Interviewer: How does a small protein grip a surface where greasy side chains sit among charged ones? That is the problem posed by this site on the polymerase beta nucleotidyltransferase domain-containing protein of Marinobacterium nitratireducens.

The target sequence is: MSDQDRLLERIEQLAQKNDNITVLWLYGSRAKGTAQPESDYDLAVAFRRFPDDAWDRRLQPELLALEWADELGMPTSRLSVADINHIPLTLAHSIIRDGKVLLANDRLRLAREENRITSMWELDHEYHKRQFGDV

The starting minibinder, our first parent sequence, is: MERDLYFSALYEFLEARLEAARRRRGMSEEHFEIVKLVLQRQFEKLDPDDPEEVEDFFELVSGDDEGLERLFDRVTEVLRRRR

Modelled complex:
Amino acid sequence: MSDQDRLLERIEQLAQKNDNITVLWLYGSRAKGTAQPESDYDLAVAFRRFPDDAWDRRLQPELLALEWADELGMPTSRLSVADINHIPLTLAHSIIRDGKVLLANDRLRLAREENRITSMWELDHEYHKRQFGDV
Amino acid sequence: MERDLYFSALYEFLEARLEAARRRRGMSEEHFEIVKLVLQRQFEKLDPDDPEEVEDFFELVSGDDEGLERLFDRVTEVLRRRR
Repeated sequence: MSDQDRLLERIEQLAQKNDNITVLWLYGSRAKGTAQPESDYDLAVAFRRFPDDAWDRRLQPELLALEWADELGMPTSRLSVADINHIPLTLAHSIIRDGKVLLANDRLRLAREENRITSMWELDHEYHKRQFGDV
Repeated sequence: MERDLYFSALYEFLEARLEAARRRRGMSEEHFEIVKLVLQRQFEKLDPDDPEEVEDFFELVSGDDEGLERLFDRVTEVLRRRR
């Protein structure tokens, strides 16, 4: 079992213990199979609950990354977490297209995020004629 | 190109504010580097084509220092749990 496989198993276990995590993805070079040993671990999460405060919501994935890096004994710079609901569309689309689902405690949520991001992506490329026609 | 210049200027502004806050709080270099990383990651996730999002971020971290102080406090809380 490789060091990466062991680390990903530990990450999955951390996510399973966190009831605020419904879906976890691996993305970036490690999901694409182009990673080097020193490459970062890029993760994305679908959170169940969000803080009301906008700044706290932005910090939510960052604080999770910091906690997990500490638990795993990793430098903070080597582990990142993205909030699938609060990232640019291009990044979100790449995650559902090329990423790997490490955990899906809520398969309905997974389907909703995939559909939302795909629909937004298609709308971005298939401008308004699909829905309204020319006026 | 315009987008790149805008982000460069905004990022330099945020770094300058972070340095000032570090001096006020007497923060260790290790903790400060973590705070900078968190802010940089959030900055990189902004949609440059959504000026309202960029403006909201700017107000959160720069208006009256409350945003930066909250960032420092949250990072410090997590690091304290490490003992």

Designer: The site is largely helical, with the target's Trp55, Leu59, Leu63 and Leu66 interspersed with Asp56, Arg58, Glu62 and Glu67. The binder meets it with its second, third and fourth helices. All structures and binding effects here are computed, not measured, and may be mistaken.

Interviewer: With p.Pro51Glu, would the binder be expected to hold the target more firmly?

Designer: No, about as firmly as before. Neither proline nor glutamate at this spot in the binder's third helix makes steady contact with the target, so the parent sequence stays.

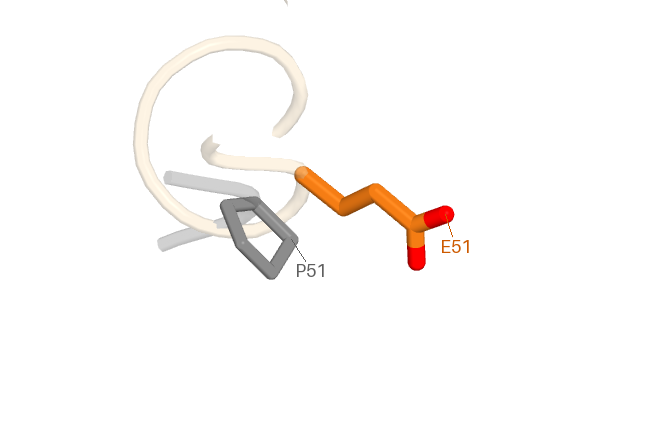
The p.Pro51Glu site, with the old side chain gray and the new one orange; target residues, blue in these close-ups, are too distant to appear. Dashes in these pictures mark polar contacts in a single prediction; some don't hold up in repeat predictions, and the text doesn't count them.

Interviewer: Relative to the parent sequence, is p.Phe57Ile predicted to be tighter or looser?

Designer: Looser. Phe57, in the binder's third helix, lies against the target's Trp55 and Arg58. Isoleucine keeps neither contact, and the binder's Val61 also loses Trp55. A broad aromatic ring probably reaches surfaces that a shorter, branched side chain cannot.

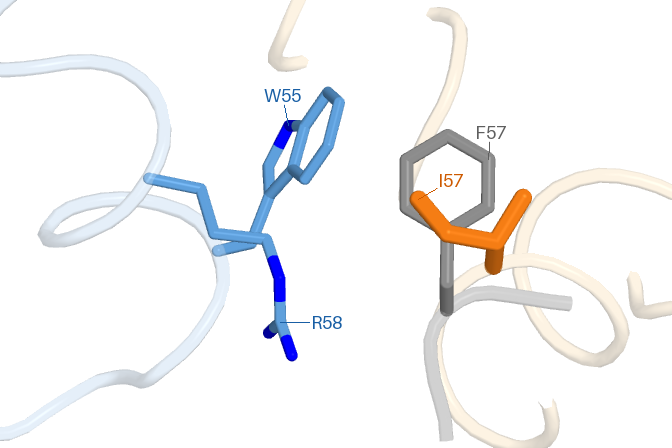
The p.Phe57Ile replacement beside target Trp55 and Arg58.

Interviewer: What's the computed verdict on p.Glu53Tyr?

Designer: Unfavorable: weaker binding. The binder's Glu53, in the same helix, forms a salt bridge with target Arg58. Tyrosine instead rests on target His86 and hydrogen-bonds to its backbone, while the binder's Phe57 and Val61 lose their packing. Those losses seem to outweigh the gains, even though the binder's Asp56 takes over pairing with Arg58.

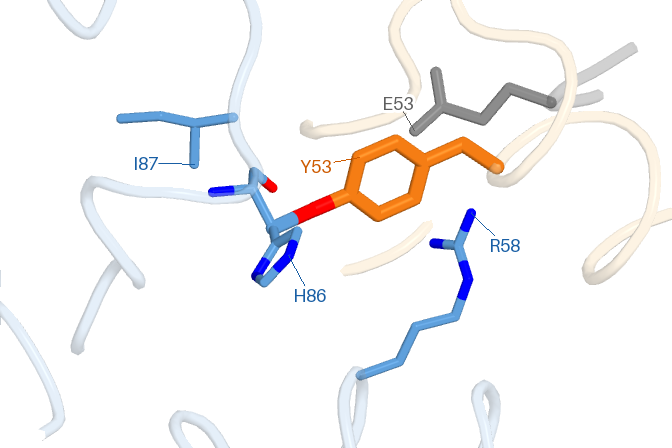
The p.Glu53Tyr replacement with target Arg58, His86 and Ile87.

Interviewer: Would p.Lys45Gln give a firmer predicted hold?

Designer: No, much the same, so it is not kept. Lys45, in the binder's second helix, pairs with target Glu62, hydrogen-bonds to the backbone of Val81 and leans on Ala82 and Ile87. Glutamine only grazes the target. However, the binder's Arg41 picks up a salt bridge with Glu62, which may compensate.

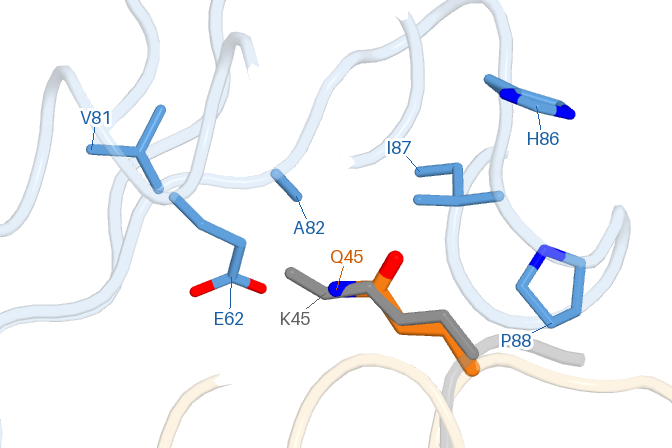
The p.Lys45Gln replacement with target Glu62, Val81, Ala82 and Ile87.

Interviewer: Is the p.Gln42Met design modelled as tighter or looser?

Designer: Tighter. Gln42, in the binder's second helix, touches target Arg58 and Glu62, hydrogen-bonding to the former's backbone and to the latter. Methionine gives up those bonds but still lies against both residues and reaches the target's Trp55 and Leu59 as well. A flexible, nonpolar side chain apparently suits this greasy patch better than an amide. Met42 joins the parent sequence.

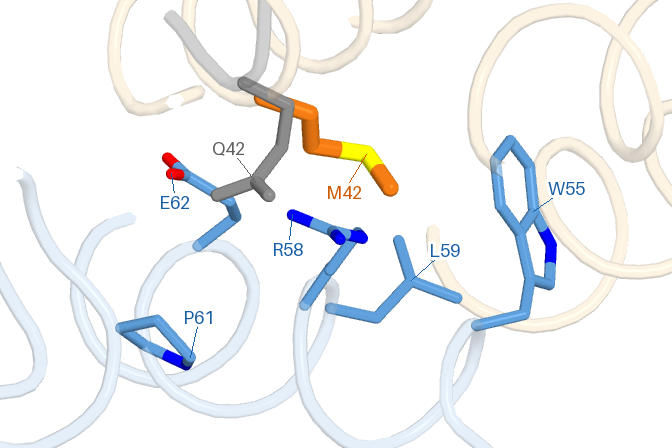
The p.Gln42Met replacement among target Trp55, Arg58, Leu59 and Glu62.

Interviewer: How does the prediction judge p.Leu71Asn?

Designer: Very unfavorably: much weaker binding. Leucine and asparagine both touch target Trp55 from the binder's fourth helix, so the contacts alone don't explain the drop. Plausibly, the polar amide is shielded from water without finding hydrogen-bond partners. Asparagine is also a poorer helix former.

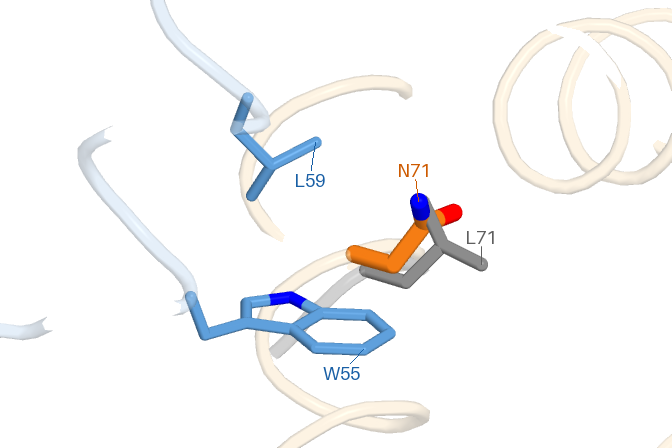
The p.Leu71Asn replacement near target Trp55 and Leu59.

Interviewer: With p.Arg74Lys, should we expect a firmer grip?

Designer: No, about the same, and arginine stays. From the binder's fourth helix, Arg74 covers target Leu59 and Leu63 and pairs with Asp56. Lysine preserves the leucine contacts but drops the salt bridge. The binder's Arg70 then pairs with Asp56, perhaps making up the difference.

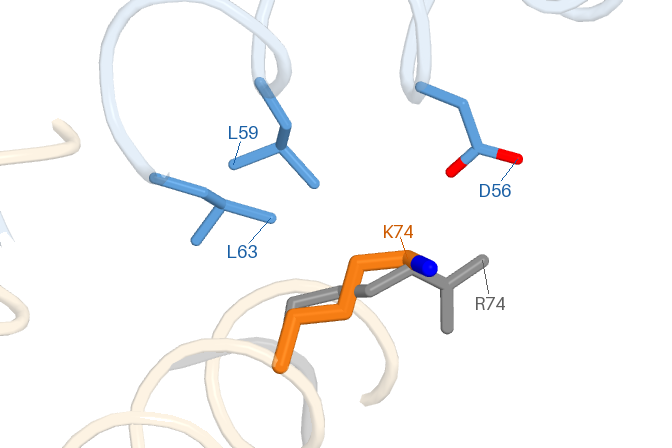
The p.Arg74Lys replacement with target Asp56, Leu59 and Leu63.

Interviewer: Does p.Val75Lys come out tighter or looser in the prediction?

Designer: Far looser. The binder's Val75 sits against target Leu66, whereas lysine finds no steady contact. The binder's Val38 also loses Leu66, and its Arg74 loses target Leu59. A long, charged side chain seems to unsettle the whole nonpolar cluster.

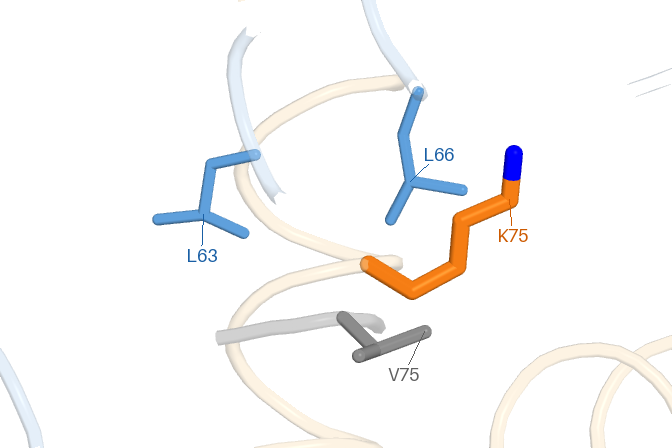
The p.Val75Lys replacement near target Leu63 and Leu66.

Interviewer: What's the modelled verdict on p.Leu37Lys?

Designer: Unfavorable: binding weakens. Leu37, in the binder's second helix, rests on target Thr76. Lysine shifts to the neighboring Ser77 without gaining a salt bridge, and the binder's Arg41 stops touching target Glu62. Leucine is probably the better cover for threonine's methyl group.

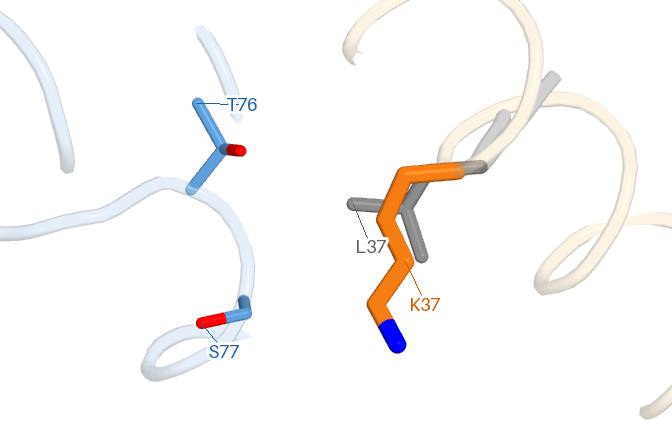
The p.Leu37Lys replacement beside target Thr76 and Ser77.

Interviewer: Would the binder be predicted to hold on more firmly with p.Leu46Val?

Designer: Yes, more firmly, and Val46 enters the parent sequence alongside Met42. Either side chain at this binder loop position only brushes target Arg58 and Pro88, so the benefit looks indirect. The binder's Asp47 gains a hydrogen bond to the backbone of target Leu89, its Glu53 gains one to target His86, and its Leu68 meets target Trp55, although its Gly67 loses a backbone bond to that tryptophan. The smaller residue may let the loop and nearby helices settle differently.

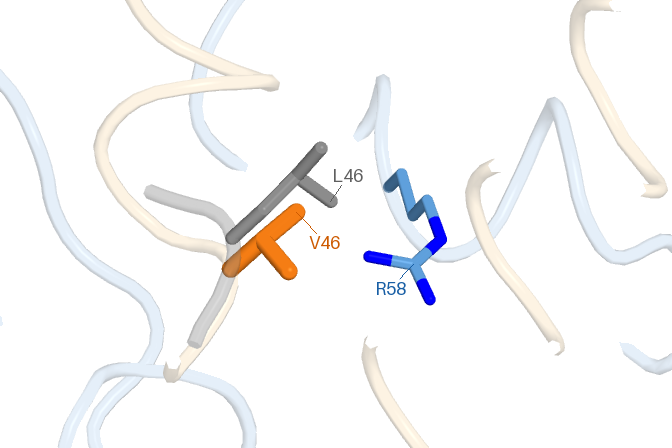
The p.Leu46Val replacement near target Arg58.

Interviewer: Against that parent sequence, is p.Glu44Lys computed to be tighter or looser?

Designer: Neither, so glutamate stays. Both residues, in the binder's second helix, merely skim target Pro88. Reversing the charge probably matters little without a charged partner in contact.

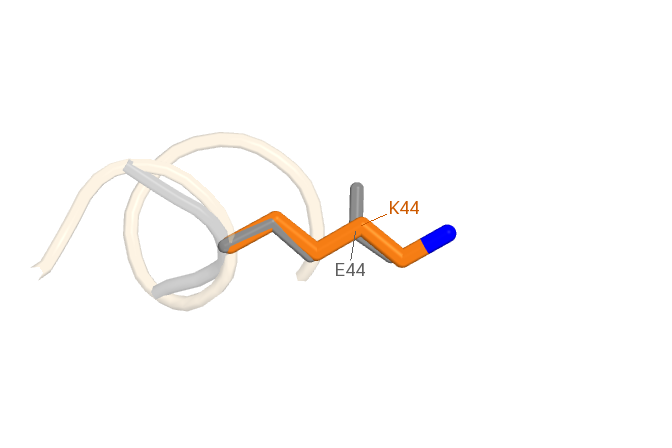
The p.Glu44Lys site, with no target residue near enough to draw.

Interviewer: What does the prediction make of p.Gly67Ala?

Designer: It is unfavorable: weaker binding. Gly67, in the binder's fourth helix, hardly meets target Trp55, while alanine presses against it and forms a backbone hydrogen bond. Yet the contacts that arrived with Val46, made by the binder's Asp47, Glu53 and Leu68, all disappear. The added methyl group may shift how the binder sits, costing more than it gains.

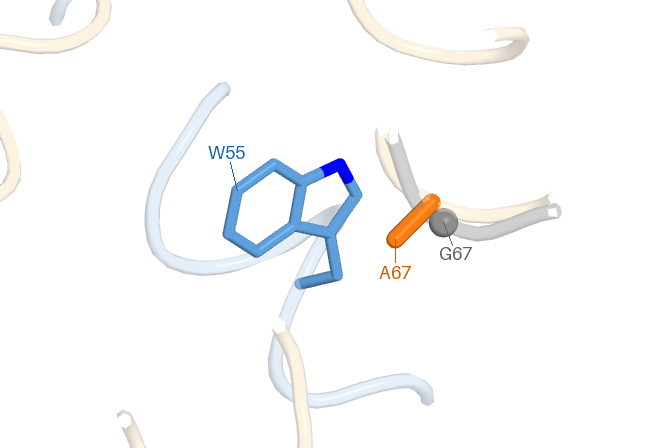
The p.Gly67Ala replacement beside target Trp55.

Interviewer: Would p.Arg70Lys strengthen the modelled hold?

Designer: No, it is about as firm as before, and arginine remains. The binder's Arg70 pairs with target Asp53 and Asp56, while lysine keeps only Asp53. That may be enough because the binder's Arg74 already attends to Asp56.

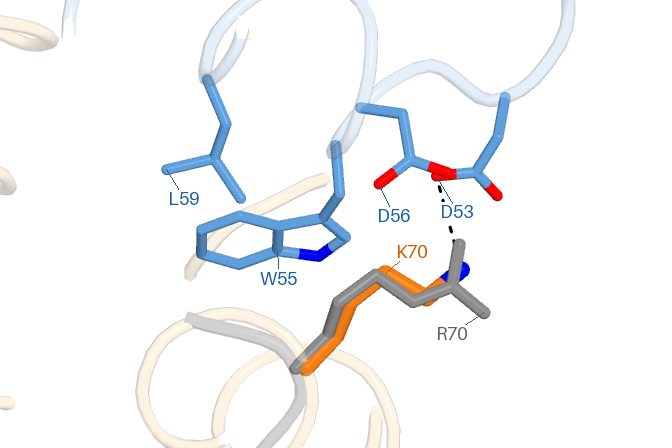
The p.Arg70Lys replacement with target Asp53, Trp55, Asp56 and Leu59.

Interviewer: Is p.Arg3Ala expected to bind more tightly or more loosely?

Designer: Neither; predicted affinity matches the parent sequence, which stands. Arg3, in the binder's first helix, has only a glancing contact with target Pro88, so little is lost when alanine has none.

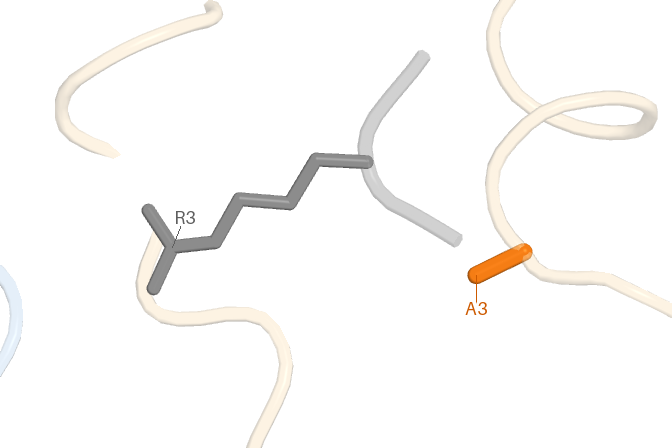
The p.Arg3Ala site, with the old binder laid onto the new pose and no target residue close enough to draw.

Interviewer: What's the computed verdict on p.Glu44Gln?

Designer: Indifferent: no real change, and it is not adopted. Glutamine skims target Pro88 just as glutamate does. Negative, positive and neutral side chains thus fare alike at this binder position.

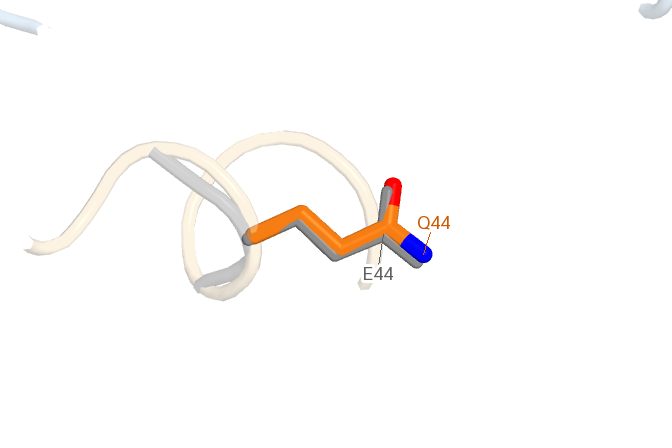
The p.Glu44Gln site, with no target residue within drawing range.

Interviewer: With p.Val78Lys, would the predicted grip be firmer?

Designer: No, about the same, so valine stays. Val78, in the binder's fourth helix, touches target Leu66 and Glu67. Lysine lies along the target's Leu63 and Leu66 and forms a salt bridge with Glu67. Unlike lysine at binder position 75, it finds an acidic partner, which may be why it is tolerated.

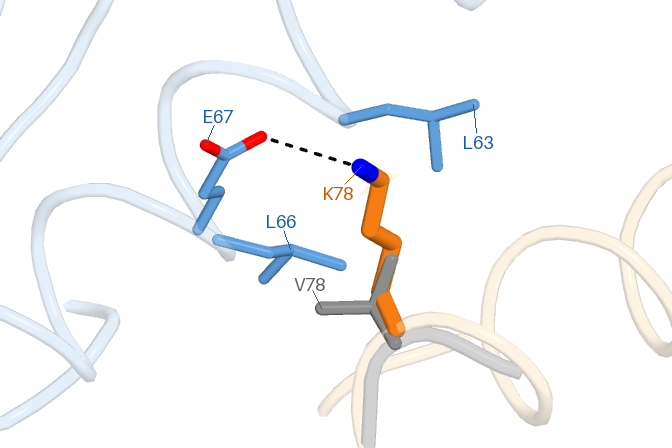
The p.Val78Lys replacement with target Leu63, Leu66 and Glu67.

Interviewer: Which design is best overall?

Designer: The one carrying p.Gln42Met and p.Leu46Val. It is predicted to bind far better than the starting minibinder, with a confidently modelled interface.

Its sequence is: MERDLYFSALYEFLEARLEAARRRRGMSEEHFEIVKLVLQRMFEKVDPDDPEEVEDFFELVSGDDEGLERLFDRVTEVLRRRR

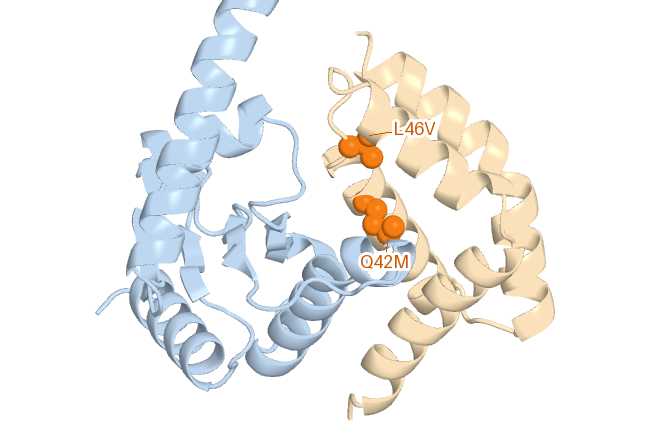
The final complex, with the target pale blue, the binder pale orange and the side chains that differ from the start as orange spheres.

Interviewer: What does this target want from a binder?

Designer: The predictions favor nonpolar cover for its greasy residues: binder Met42 and Leu71 against target Trp55, Val75 against Leu66, Leu37 against Thr76, and the aromatic Phe57 against Arg58. They also favor valine over leucine at binder position 46 and glycine over alanine at 67, apparently for the overall fit.

Around that core, they favor keeping the binder's acidic Glu53 by target Arg58. Binder positions 70 and 74 accept either arginine or lysine facing the target's aspartates, 45 tolerates glutamine, and 78 tolerates lysine. Positions 3, 44 and 51 appear to matter little.

The replacements to avoid, on these predictions, put polar or charged groups into the nonpolar contacts, especially at binder positions 71 and 75, or gain a local contact while disturbing the neighbors.